Side-chain requirements for a minibinder against a putative tRNA methyltransferase

The target was a putative tRNA (cytidine(34)-2'-O)-methyltransferase, or possibly one domain of it, and the site was a surface formed mostly by loops.

Target sequence: MPLNVVLVEPEIPQNTGNIARTCVLTGSRLHLVKPLGFSIDEKDVRRAGLDYWPLLDLTVYENLQEFLEKHKGKKFYLATTRANKYYHEVKYEDEAFLIFGKETTGLPQWLIDEYYEDCIRIPMHEKILWRSLNLSNSVAIIVYEALKQLGFPNMR

The starting design was a helical minibinder of 89 residues: QSLLDALQQASEDEREDILSDFFLGSGNPEEAEDLLEQALTFIEQNDVTDPNERDIFAGFIRAAIEIVGFEALSPDVQSRIEDVMYRLQ

This is the structural model for those sequences.
Amino acid sequence: MPLNVVLVEPEIPQNTGNIARTCVLTGSRLHLVKPLGFSIDEKDVRRAGLDYWPLLDLTVYENLQEFLEKHKGKKFYLATTRANKYYHEVKYEDEAFLIFGKETTGLPQWLIDEYYEDCIRIPMHEKILWRSLNLSNSVAIIVYEALKQLGFPNMR
Amino acid sequence: QSLLDALQQASEDEREDILSDFFLGSGNPEEAEDLLEQALTFIEQNDVTDPNERDIFAGFIRAAIEIVGFEALSPDVQSRIEDVMYRLQ
Repeated sequence: MPLNVVLVEPEIPQNTGNIARTCVLTGSRLHLVKPLGFSIDEKDVRRAGLDYWPLLDLTVYENLQEFLEKHKGKKFYLATTRANKYYHEVKYEDEAFLIFGKETTGLPQWLIDEYYEDCIRIPMHEKILWRSLNLSNSVAIIVYEALKQLGFPNMR
Repeated sequence: QSLLDALQQASEDEREDILSDFFLGSGNPEEAEDLLEQALTFIEQNDVTDPNERDIFAGFIRAAIEIVGFEALSPDVQSRIEDVMYRLQ
């Protein structure tokens, strides 16, 4: 039943901390693909405000290729502003893998190209050039749409 | 070596790696603000015309702003961000 949230090379520890909280409270698994922009050593995790870390169902991968090899055949949904499908227009399967890129430059283009039909985006207002939707907010939005479609299993 | 010096000495195809190396692990608002101002200075002093390079710079500038907080920046820096982001559009 658990959704799988995948962060590819996340850079800002506060975002990952907020996402970890979302994962714990939704019963979702968190997958981190290295390199990370921050240390996941226990002392540094505590300093970064990652209070939910001990409760987290977490897997860490050395690189994107390792992640992809381990999860061949799984259903992927890639969050990117370069998608032509909106996040609410797709059907989410049970145990879906929701894949998000790094804060600076997003997902690598070759991955987007390979999984183009599985890419989704969150519509955003275009007026503020120096802001985009925060990574942790993007995760929460897509996770809760997927959960809504799946009927909020084991949640009240 | 400062971020600005490194960018000015580098070829176009080296700049993303340079930005990543300087910004990696920066959760400190003071360090992120310093790097932000250097990136702004580079764009103000150089024509960045390649659309991919523009996207790269814009992404790093947005990430730095996320760490620092736009409202915590001086009005001068805020104005520079607005001008630079239009140029990167």

All structures and effects on binding described here were computed, and none was measured. Initially, the binder's fourth helix lay against target Ile12, Thr104 and Thr105. Binder Glu66 hydrogen-bonded to target Asn15 and Asn134, while the fourth and fifth helices met the target loop from Leu129 to Arg131. Each variant was made from and compared with the best design so far, termed the reference. All mutations were in the binder.

Given Asp21Glu, Asn52Tyr and Ile56Asp, the model expected greatly improved binding. Tyr52 packed against target Arg82 and Gln109, where asparagine had made no lasting contact. Asp56 kept the isoleucine's contact with target Thr105 and added a salt bridge to Arg82. Position 21 remained out of contact, but binder Glu16 and Ser20 now reached target Thr105 and Lys102, respectively. An aromatic ring and a carboxylate are both good partners for arginine, although their contributions were not separated. This variant became the reference.

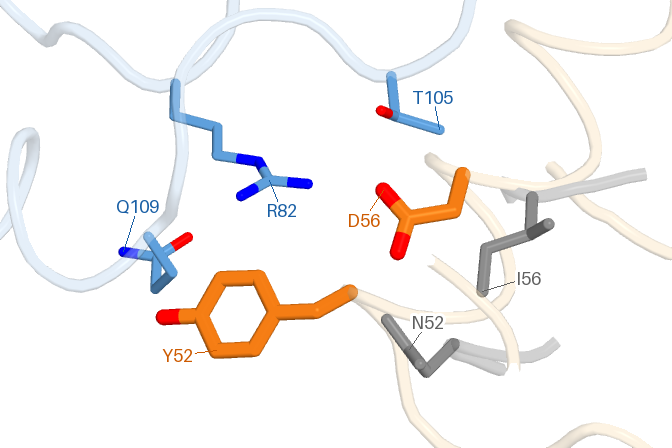
Ile56Asp and Asn52Tyr with target Arg82, Thr105 and Gln109, showing old side chains in gray, new ones in orange and target residues in blue. Dashes in these pictures mark polar contacts in a single prediction; a bond that most other predictions lack is treated as absent in the text.

The next variant combined Gly59Lys, Arg62Trp and Ala63Lys, and the outcome was a steep decline in predicted binding. No reliable bound arrangement emerged. In the reference, Arg62 hydrogen-bonded to the backbone of target Leu129 and lay against Trp130, Arg131 and Ser132, while Gly59 and Ala63 faced target Glu103 and Thr104. Long lysines may have crowded that close approach, and tryptophan would be unlikely to reproduce the arginine's bond.

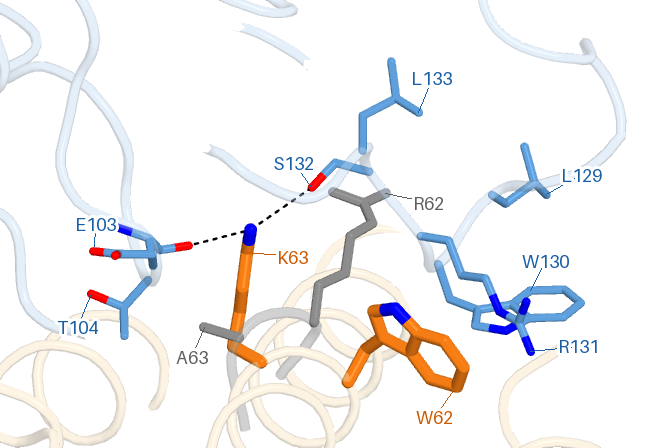
Arg62Trp and Ala63Lys with target Glu103, Thr104 and the stretch from Leu129 to Leu133.

Relative to the reference, the variant carrying Leu24Lys, Asp56Glu, Arg62Glu and Ile81Lys was predicted to bind far worse. It too could not be placed with confidence. Glutamate at 62 cannot donate a hydrogen bond to the target backbone, and lysine at 81 put a charge where isoleucine had met target Trp130. Either could have contributed, as could the other two mutations.

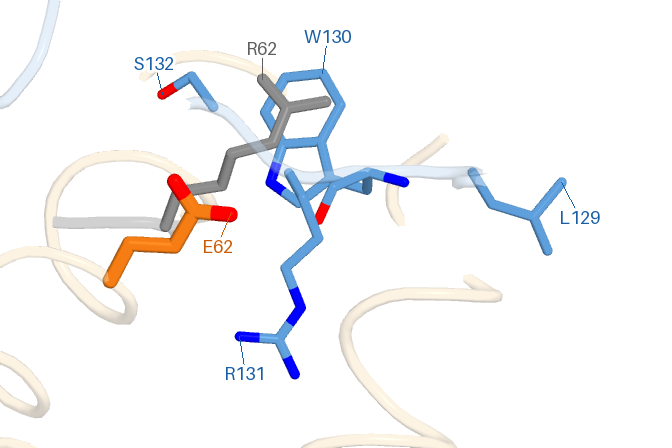
Arg62Glu with target Leu129, Trp130, Arg131 and Ser132.

Evaluated in silico, Tyr52Glu, Gly59Thr and Arg62Lys appeared to weaken binding severely. The binding geometry was again unresolved. Lysine retained the charge at 62 but lacked arginine's flat, multiply hydrogen-bonding tip. The variant also removed the ring beside target Arg82 and added bulk near Thr104, so Arg62 was implicated without being isolated.

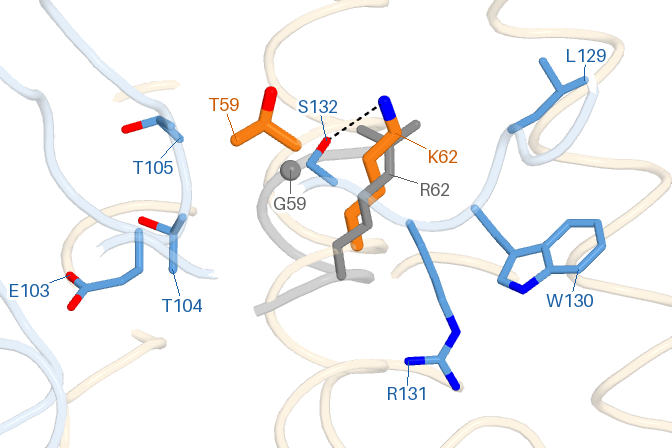
Arg62Lys and Gly59Thr with target Glu103 to Thr105 and Leu129 to Ser132.

Following Met85Leu, predicted binding was essentially unaltered. Leucine, similarly hydrophobic, packed against target Leu129 and Trp130 as methionine had, though binder Ile81 lost contact with Trp130. Methionine was retained.

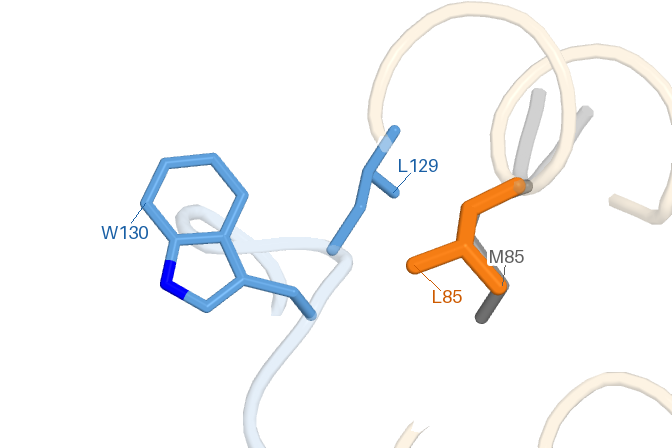
Met85Leu with target Leu129 and Trp130.

Given Asp34Ser, the model expected about the same binding. Neither side chain at this position in the third helix engaged the target, and the reference stood.

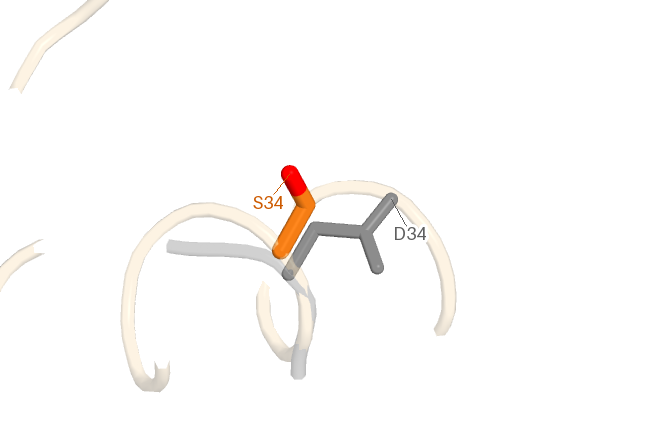
Asp34Ser, with no target residue near enough to be drawn.

Ser2Thr, Ile67Met, Asp83Ala and Met85Ala were introduced together, and the outcome was a decline in predicted binding. Positions 2 and 83 stayed clear of the target. Met67 only grazed target Ile12, against which isoleucine had packed, and the short Ala85 kept Trp130 but lost Leu129. Binder Ile61, Ile81 and Val84 made new contacts with Trp130, yet the hydrogen bonds from binder Arg62 and Glu16 disappeared. Reduced hydrophobic coverage may have shifted the interface.

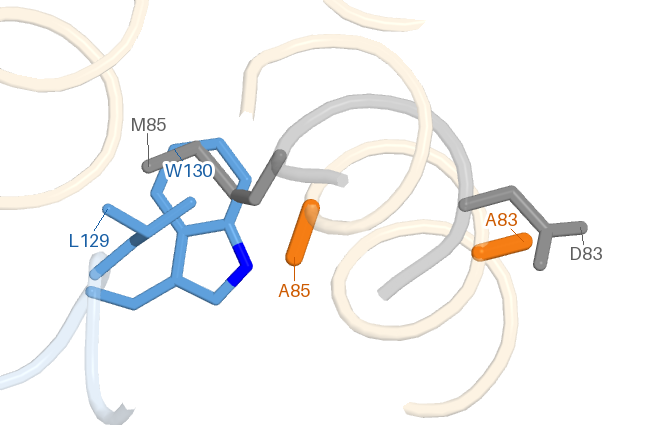
Met85Ala and Asp83Ala with target Leu129 and Trp130.

Compared with the reference, Leu24Val was predicted to bind better. Leucine in this binder loop had packed against target Glu11, Pro35 and Gly37, whereas valine made no persistent contact. Instead, binder Ser26 came to rest on target Pro13. The smaller side chain perhaps let the loop settle more favorably, though the contacts alone did not explain the gain. This variant became the reference.

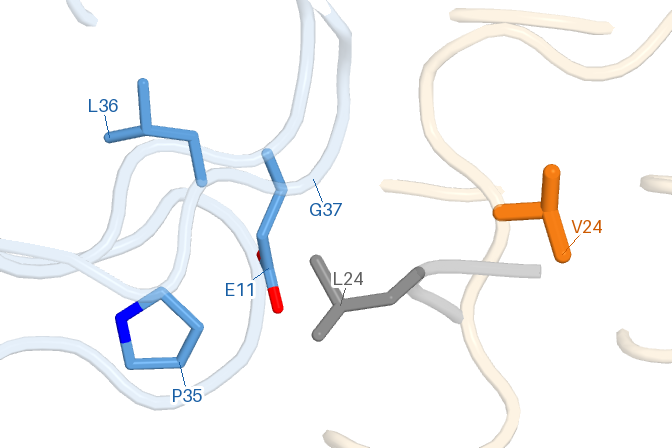
Leu24Val with target Glu11, Pro35, Leu36 and Gly37.

In silico, Ser26Thr, Asp56His and Glu66Phe together looked much weaker than the reference. Thr26 lost target Pro13, and His56 kept Thr105 but not the salt bridge to Arg82. Phe66 still lay against target Ile12 but could not replace glutamate's hydrogen bonds to Asn15 and Asn134. Leaving those amides facing a nonpolar ring was plausibly costly, although all three positions lost interactions.

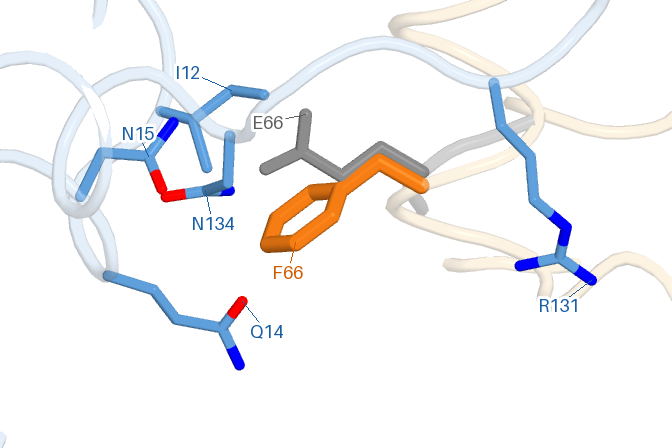
Glu66Phe with target Ile12, Gln14, Asn15, Arg131 and Asn134.

Following Met85Leu, this time in the Val24 background, predicted binding was reduced. Leucine again touched target Leu129 and Trp130, and binder Ile81 again lost Trp130. Binder Val24 gained target Gly37, but Ser26 lost Pro13 and Arg62 lost Ser132. The effect of this conservative exchange thus seemed to depend on the rest of the design.

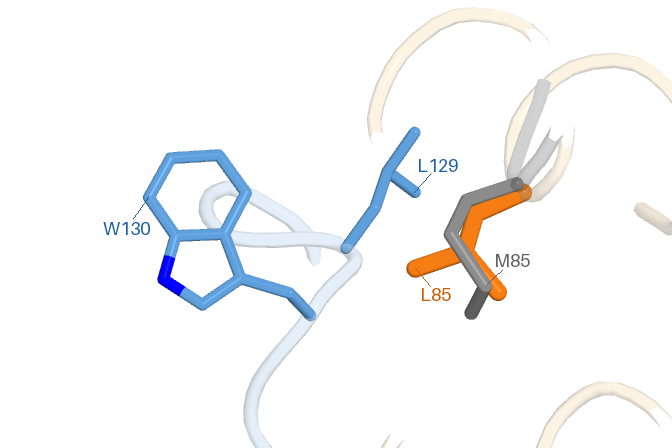
Met85Leu in the Val24 background, with target Leu129 and Trp130.

Given Tyr52Trp, Ile65Val, Phe70Tyr and Met85Leu, the model expected little change in binding. The larger Trp52 kept target Arg82 and Gln109 and also reached Ile112. Tyr70 and Leu85 preserved their predecessors' contacts, but Val65 scarcely reached target Trp130, Ile81 lost it, and the Asp56 salt bridge disappeared. Gains and losses may have cancelled, and the reference was kept.

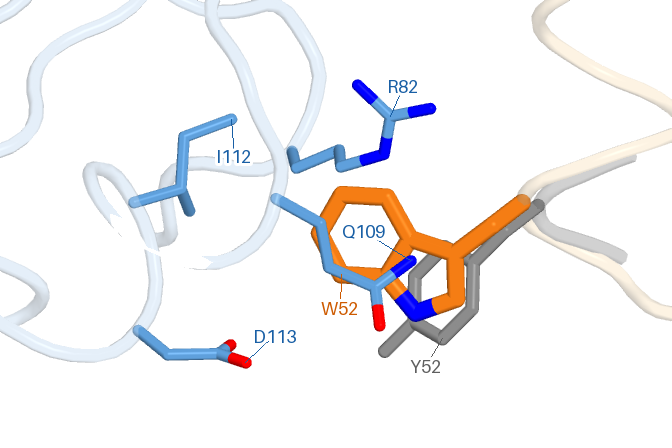
Tyr52Trp with target Arg82, Gln109, Ile112 and Asp113.

The single mutation Phe23Ile was made next, and the outcome was a large decline in predicted binding. Phenylalanine had spanned target Glu11, Ile12 and Thor104's side of the site, whereas isoleucine touched only Thr104. Binder Ser26, Asp56 and Arg62 each lost a contact as well. The broad ring probably helped to seat the whole binder, a role that hydrophobicity alone did not fill.

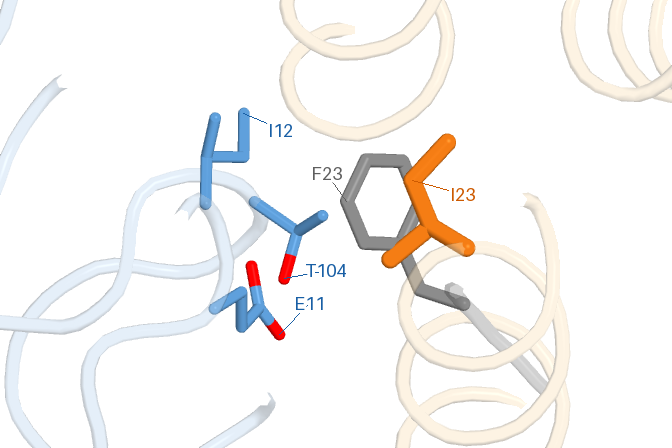
Phe23Ile with target Glu11, Ile12 and Thr104.

Against the reference, the combination of Phe23Tyr, Ile67Val and Phe70Leu was predicted to bind much worse. No dependable complex was obtained. Tyrosine added a hydroxyl to the ring beside target Ile12, while valine and leucine shrank side chains that had covered Ile12 and Trp130. Which change mattered most remained unclear.

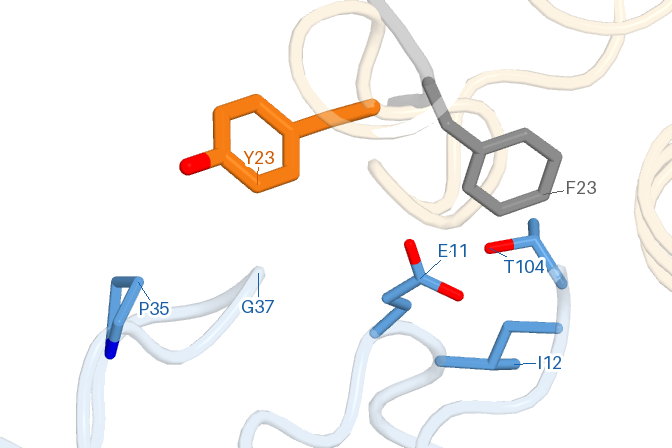
Phe23Tyr with target Glu11, Ile12, Pro35, Gly37 and Thr104.

Assessed computationally, Ser2Thr, Asp17Lys, Pro75Ala and Tyr86Arg appeared to strengthen binding. Positions 2, 17 and 75 made no stable target contact before or after, and Arg86, like tyrosine, only brushed target Leu129. The contacts offered no explanation, although an effect on the binder's own helices or charge was possible. All four mutations entered the reference.

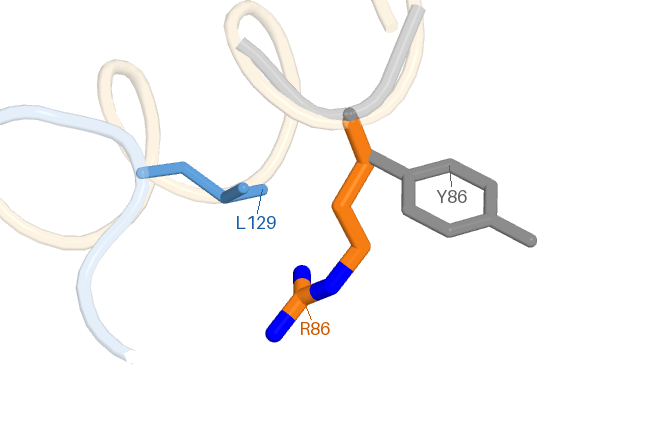
Tyr86Arg with target Leu129.

Following Glu16Lys, predicted binding was reduced. Lysine still lay against target Thr105 but lost glutamate's hydrogen bond to it and brought a positive charge close to target Arg82. The lost bond and the repulsion probably both contributed, and Glu16 was retained.

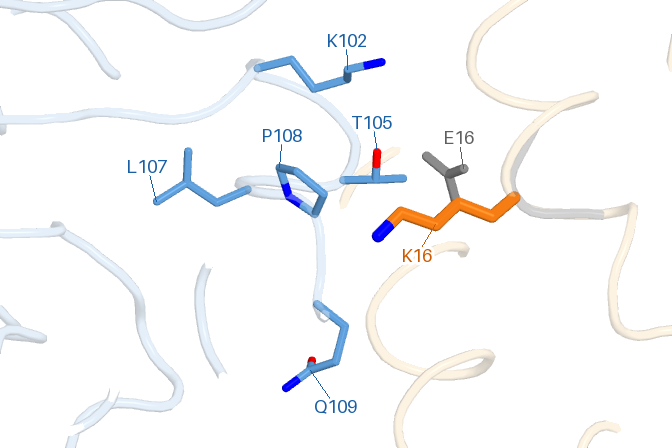
Glu16Lys with target Lys102, Thr105, Leu107, Pro108 and Gln109.

The best design overall carried Ser2Thr, Asp17Lys, Asp21Glu, Leu24Val, Asn52Tyr, Ile56Asp, Pro75Ala and Tyr86Arg. It had a confidently modelled interface and was predicted to bind far better than the starting design.

Final sequence: QTLLDALQQASEDEREKILSEFFVGSGNPEEAEDLLEQALTFIEQNDVTDPYERDDFAGFIRAAIEIVGFEALSADVQSRIEDVMRRLQ

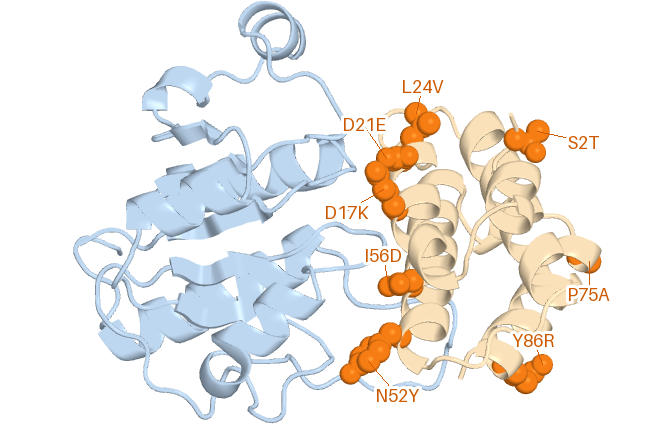
The final complex, with the target in pale blue, the binder in pale orange and side chains that differ from the start as orange spheres.

Taken together, the predictions favored two hydrophobic contact regions on this target. Binder Phe23 and Ile67 covered target Ile12, with Phe23 the best-supported single requirement. Binder Ile65, Phe70, Ile81 and Met85 surrounded target Trp130, and methionine was the safer choice at 85. Among polar contacts, the predictions favored Arg62 against the target Leu129 backbone and Glu66 against target Asn15 and Asn134, although neither was mutated alone. Near target Arg82 and Thr105, they favored an aromatic residue at 52 and acidic residues at 16 and 56. In the final model, the salt bridge to Arg82 came from neighboring binder Asp55. Valine was preferred to leucine at 24, and keeping 59 and 63 small appeared prudent. The changes to avoid were a positive charge at 16, loss of the phenylalanine at 23 and, less certainly, removal of the hydrogen-bonding groups at 62 and 66.